# Minibinder design against an XRE family transcriptional regulator

The target is an XRE family transcriptional regulator from Pseudomonadota, possibly a single domain of it.

Target sequence: MSAASSVASVEQYKSALLALRDKNLPSSHFAMLRAQCRAPDTAITATQLAEAVGYESYHAANLQYGTLAFNLAGILGFTPQLMHRDGSLCWWTTLSVAGEGAAYEDAQQFHFVMRPELVQALREMRWA

Starting binder sequence: MSYFDEERERYISAVERFIERHEGEDDATLDRAYEKFVDGNEEPLDSVFSPEEVKEILSEGSRRVREYKRRRR

Backbone model:
């Protein structure tokens, strides 16, 4: 099972996002969702997230994006299938798929590409 | 399932092409260029891989550069 598999329906995302809001969704996490959804092709790098929200580094953006994803996954009942060698889960797959492979030679960045059901949920709720 | 294996191979292949592009440069020039190559790839690697995986991947890339320097002497 790849990171490209569907996580949730549009309606499941909407319900989970409202539940997340009721659990004190940080304004920076809301800003990350909005920034990515508004980005071209809904594709965004950790550096772009940090710039959009005001995090001090891409490391902070990766951490916070993962935390947001973890919290949403908990509400959705989603367990990522993509796992690192140490057993830790790739929580970002709750929100996104990997953009087309990084061309490390060409200094292209890794992009999170927001899942279409989440994009639709955010737009219909007017969060983005 | 093979996503990480494919991404690891992409990075290592990029290191091999880096070596090819810098063939014939002296060690100091090569080392400065390699440092920039690694620095430019920190974010992509950190976004894809766990810290332990990044350490292993970077170690393998560095090993290939050292082997190239050894062979050309």
């Amino acid at each position: 099972m790849s990171a490209a598999s569907s996580v949730a329906s549009v309606e499941q995302y909407k319900s989970a996002l409202l539940a997340l809001r009721d659990k004190n969704l940080p304004s920076s996490h809301f800003a990350m969702l909005r920034a990515q959804c508004r980005a071209p092709d809904t594709a965004i790098t950790a550096t772009q997230l940090a710039e959009a929200v005001g995090y001090e580094s891409y490391h902070a953006a990766n951490l916070q994006y993962g935390t947001l994803a973890f919290n949403l996954a908990g509400i959705l009942g989603f367990t990522p299938q993509l796992m690192h060698r140490d057993g830790s889960l790739c929580w970002w797959t709750t929100l996104s798929v990997a953009g087309e492979g990084a061309a490390y030679e060409d200094a292209q960045q890794f992009h999170f590409v927001m899942r279409p059901e989440l994009v639709q949920a955010l737009r219909e709720m007017r969060w983005a | 399932m093979s996503y990480f294996d494919e991404e690891r191979e992409r990075y290592i292949s990029a290191v091999e092409r880096f070596i090819e592009r810098h063939e014939g440069e002296d060690d100091a020039t090569l080392d400065r260029a390699y440092e920039k190559f690694v620095d430019g790839n920190e974010e992509p690697l950190d976004s894809v891989f766990s810290p332990e995986e990044v350490k292993e991947i970077l170690s393998e890339g560095s090993r290939r550069v050292r082997e190239y320097k050894r062979r050309r002497r």

All structures and outcomes here come from computed predictions, and no affinity has been measured.

## The binder's three helices

The E43F variant, which replaces an acid in binder helix 2 with an aromatic ring, is inferior to the starting design by the score. Neither sequence settles into a reliable position on the target, so there are no contacts to explain the difference. The starting sequence remains the working design.

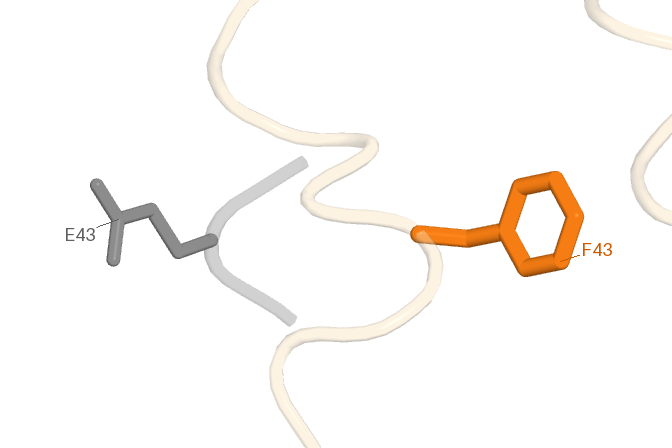
E43F, with the old binder laid onto the new pose and no target residue near enough to draw; close-ups show the old side chain in gray, the new one in orange and target residues in blue. These views use one predicted model apiece and draw its polar contacts as dashes; the discussion ignores those that don't recur across predictions.

L45T, also in helix 2, is inferior by the score and is dropped. Threonine is smaller and more polar than leucine, and its β-branched shape suits a helix less well. The placement is uncertain with either residue, so the result cannot be traced to an interaction with the target.

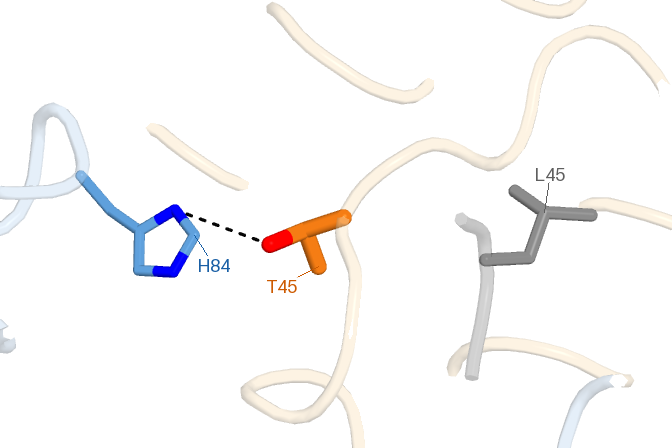
L45T and target H84, with the old binder overlaid on the new pose.

In helix 1, R17F gives a variant that the score places below the working design. The substitution trades a long, positively charged side chain for a hydrophobic ring. The prediction still offers no dependable binding mode, and R17 stays.

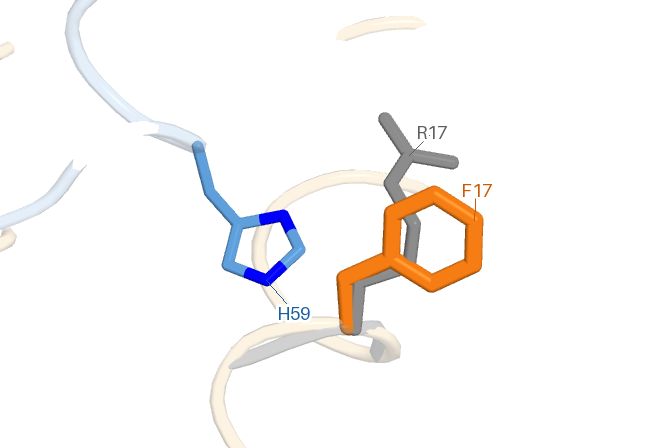
R17F and target H59, with the old binder superimposed on the new pose.

By the score, E53Q in helix 3 is inferior. Glutamine keeps the length of glutamate and some ability to hydrogen bond, but removes the charge. With no trustworthy complex before or after, the cause is unclear, and E53 is retained.

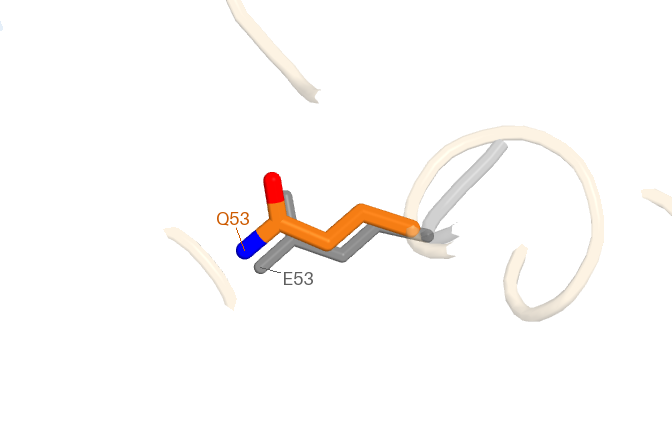
E53Q, with the old binder laid onto the new pose and no target residue close enough to appear.

Lengthening an amide side chain in helix 2 with N41Q is inferior by the score. The extra methylene group leaves the binder's position as ill defined as before, so contacts cannot account for the outcome. The working design is still the starting sequence.

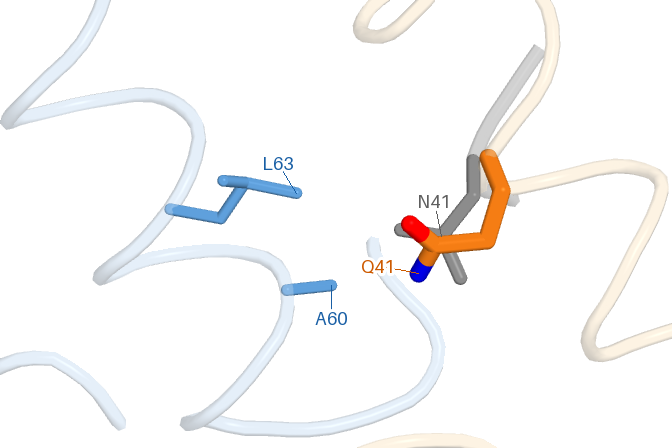
N41Q and target A60 and L63, with the old binder overlaid on the new pose.

## Helix 1 and the target's loops

R8E reverses a charge in helix 1 and is superior by the score. The binder now takes up a well-defined position, in which E8 forms a salt bridge with R85 in a target loop. An arginine here would face another positive charge, so the substitution plausibly replaces repulsion with attraction. This variant becomes the working design.

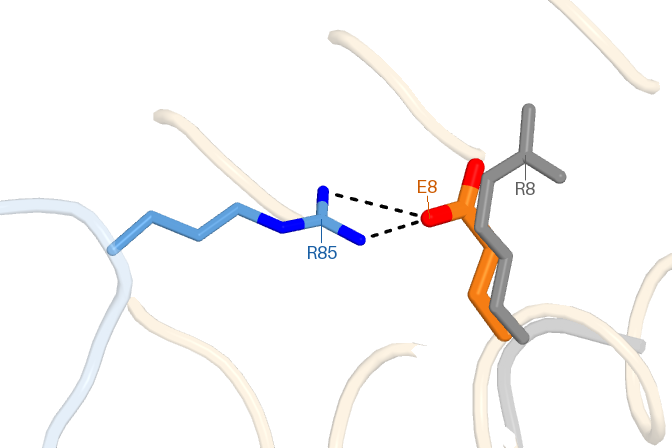
R8E in helix 1, with target R85.

Further along the same helix, R17K proves superior by the score and is carried forward with E8. Binder R17 both packs against target E105 and forms a salt bridge with it. K17 keeps the salt bridge without the packing, and binder R21 loses its own salt bridge to E105. The contacts therefore do not explain the gain, although both residues at position 17 supply a positive charge that suits this acidic loop.

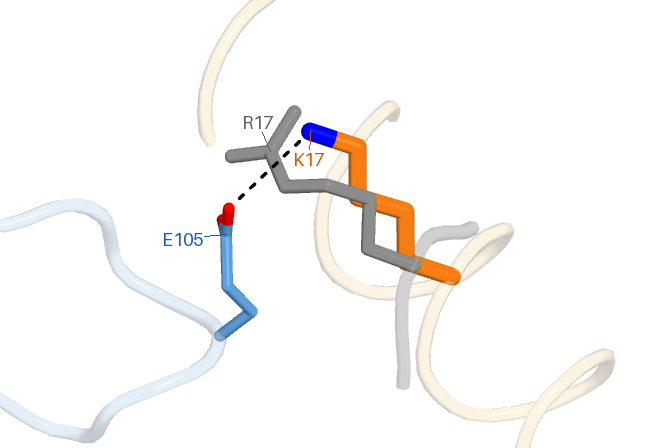
R17K in helix 1, with target E105.

The E7Q variant is inferior to the new working design by the score. Binder E7 hydrogen bonds to target Y104 and packs against it, whereas Q7 keeps only the hydrogen bond. A carboxylate is generally a stronger hydrogen bond acceptor than an amide, which may add to the cost of the lost packing. E7 stays.

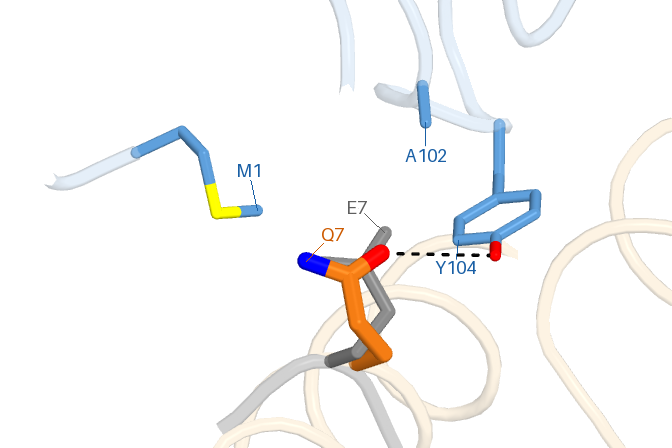
E7Q, shown with target M1, A102 and Y104.

With E8S, the variant is far inferior by the score and is set aside. Serine is short and neutral, so it cannot reproduce the salt bridge between binder E8 and target R85, and the complex is no longer predicted with confidence. This suggests that the benefit of R8E goes beyond removing an arginine, and that the acid itself helps to place the binder.

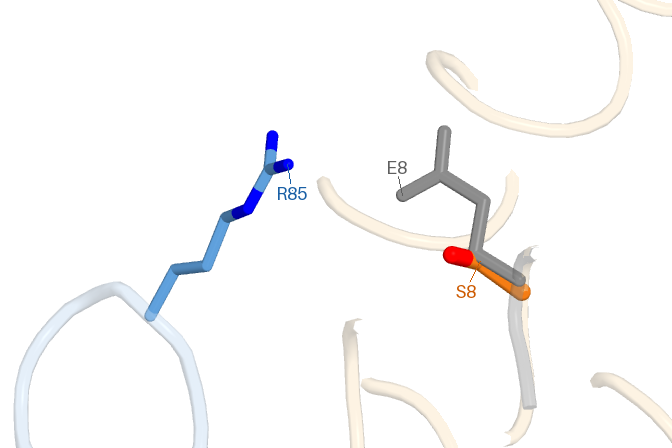
E8S, shown with target R85.

## The edge of the interface near target E105

F37Y adds a hydroxyl to a ring in binder helix 2, and the score rates it far inferior. F37 only grazes target Y104 and E105, yet with Y37 the binder has no reliable placement. Such slight contacts do not explain so large a loss. One possibility is that the hydroxyl is hard to accommodate where the ring packs within the binder. The phenylalanine is kept.

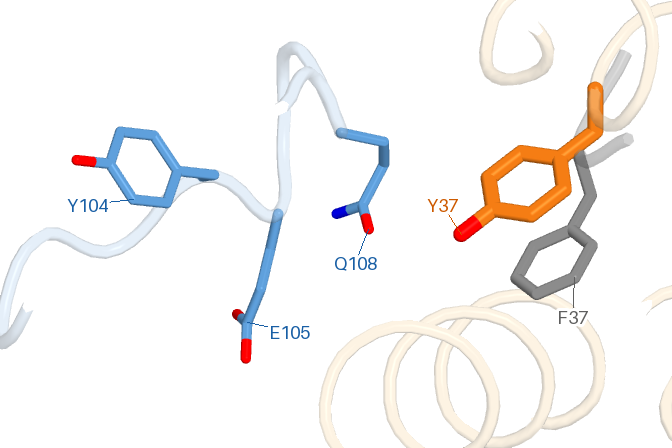
F37Y and target Y104, E105 and Q108.

R21K, in helix 1, is about level with the working design by the score. Binder R21 hydrogen bonds to the backbone of target E105, while K21 makes no persistent contact with the target. Elsewhere, binder S47 gains packing against target F112. Either the hydrogen bond contributes little or the new packing offsets its loss. The working design keeps R21.

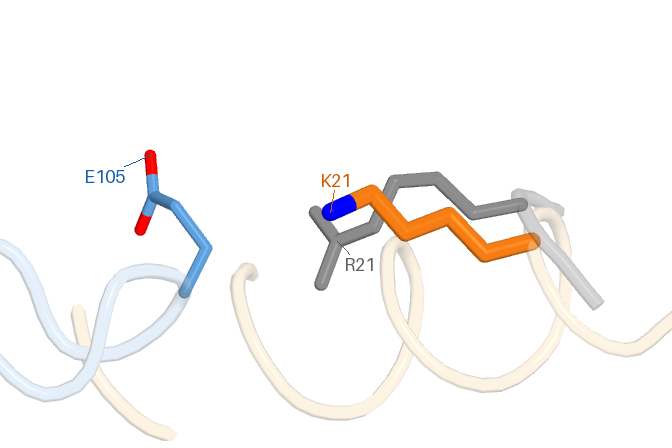
R21K and target E105.

## From the target's helices to its loops

The helix 2 substitution E43P is far inferior by the score. Binder E43 hydrogen bonds to the backbone of target A46 and T47 and to the T47 side chain, and it packs against A46, T47, Y58 and Q109. Backbone NH groups at the start of a helix are good partners for a carboxylate, and E43 appears to use them in this way. Proline cannot supply these side-chain hydrogen bonds and also constrains the binder's backbone. The variant loses its defined pose, and E43 is retained.

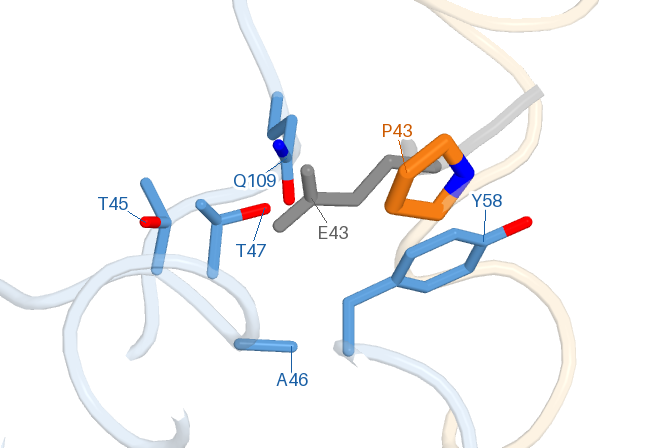
E43P, with target T45, A46, T47, Y58 and Q109.

Near the start of helix 1, F4Y yields a variant that is far inferior by the score. Binder F4 rests against target L82, M83, H84 and C90, a largely nonpolar loop patch. With tyrosine, the binder's position becomes uncertain. The likely difficulty is the added hydroxyl, which needs both room and a hydrogen bond partner if it is buried. F4 remains.

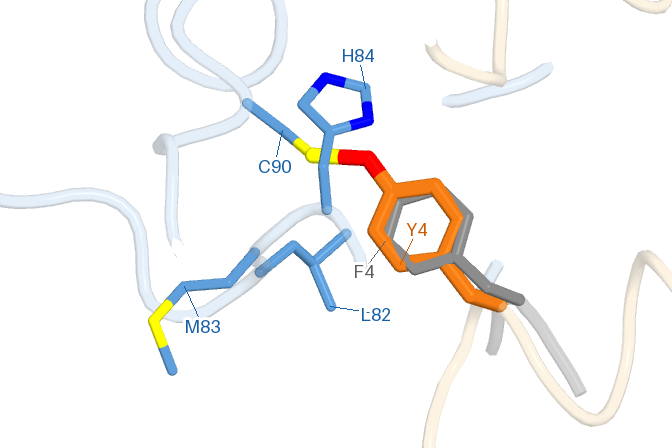
F4Y, with target L82, M83, H84 and C90.

By the score, R10Q in helix 1 is far inferior and is not adopted. Both arginine and glutamine pack against target Y104, but in the variant binder E7 no longer does. The contact change is small for a loss of this size. Arginine may help to position E7, one helical turn away, or its charge may favor the tyrosine ring, though neither explanation is established.

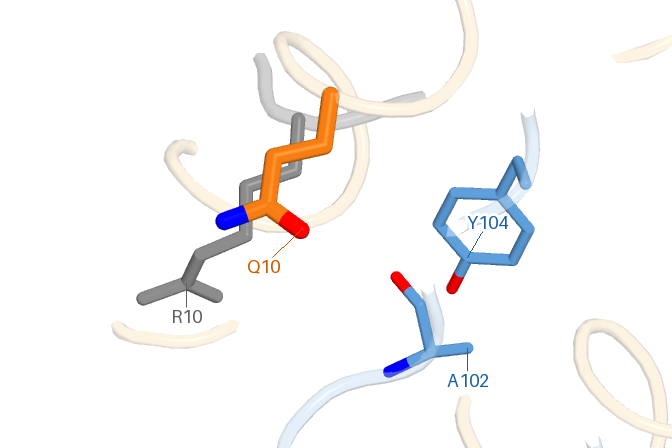
R10Q, with target A102 and Y104.

Shortening the acid at position 8 with E8D makes the variant far inferior by the score. Aspartate keeps the negative charge, but the confident pose is lost, and with it the salt bridge that binder E8 makes to target R85. Taken with the arginine and serine results, this suggests that the position needs both the charge and the reach of glutamate. Aspartate's lower helix propensity may also contribute. E8 stays.

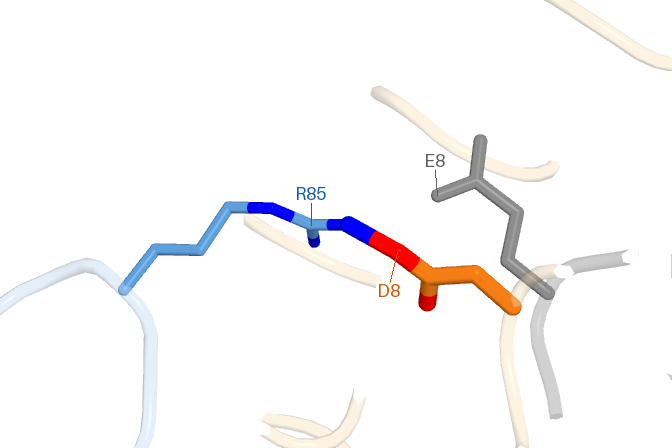
E8D, with target R85.

P44R, in helix 2, is far superior by the score and enters the working design. Binder P44 packs against target Y104, Q109 and F110. R44 gives up Q109 but keeps the other two, adds packing against A102, and hydrogen bonds to Y104 and to the A102 backbone. Arginine's long aliphatic stem can lie against aromatic rings while its tip donates hydrogen bonds, which probably explains why it suits this loop better than proline.

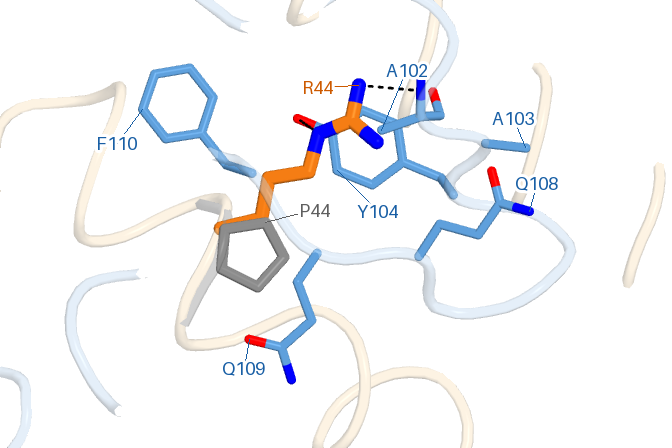
P44R, with target A102, A103, Y104, Q108, Q109 and F110.

## The complete interface

The best design overall combines R8E, R17K and P44R. It is far superior to the starting design by the score, and its interface is predicted with confidence.

Final binder sequence: MSYFDEEEERYISAVEKFIERHEGEDDATLDRAYEKFVDGNEERLDSVFSPEEVKEILSEGSRRVREYKRRRR

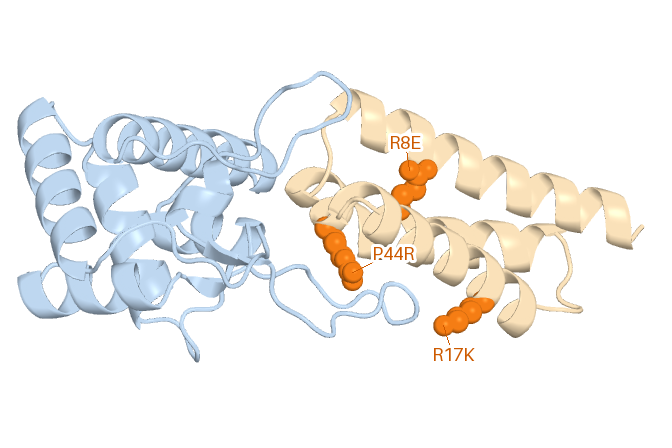
The whole final complex, with the target in pale blue, the binder in pale orange and the side chains that differ from the start as orange spheres.

## What the target wants from a binder

The predictions favor a binder that surrounds target Y104. Binder E7, R10, Y11, A14, N41, R44 and L45 all contact this residue, combining packing with hydrogen bonds. Glutamate is preferred at position 7 and arginine at position 10, since glutamine is inferior at both. At position 44, the favored side chain is arginine, which can pack against target Y104 and F110 while hydrogen bonding to the A102 backbone.

Along the target loop from L82 to R85, the predictions favor a nonpolar ring at binder position 4 and a full-length glutamate at position 8. Binder E53 and E56 also contact target R85, although their roles are untested in the defined pose. The acidic target residues E105 and D106 pair with binder K17 and R21. Lysine is preferred over arginine at position 17, while the two perform about equally at position 21.

At the target's helices, the modelled interface relies on binder E43 accepting hydrogen bonds from A46 and T47. Nearby, binder D46 and S47 hydrogen bond to target Y58 and N62, respectively, though neither position is varied.

The changes to avoid, according to the predictions, are a positive, neutral or shortened side chain at binder position 8, proline at position 43, and tyrosine in place of phenylalanine at positions 4 and 37. Even a substitution that looks conservative, adding one hydroxyl or removing one methylene, can cost this design its predicted pose.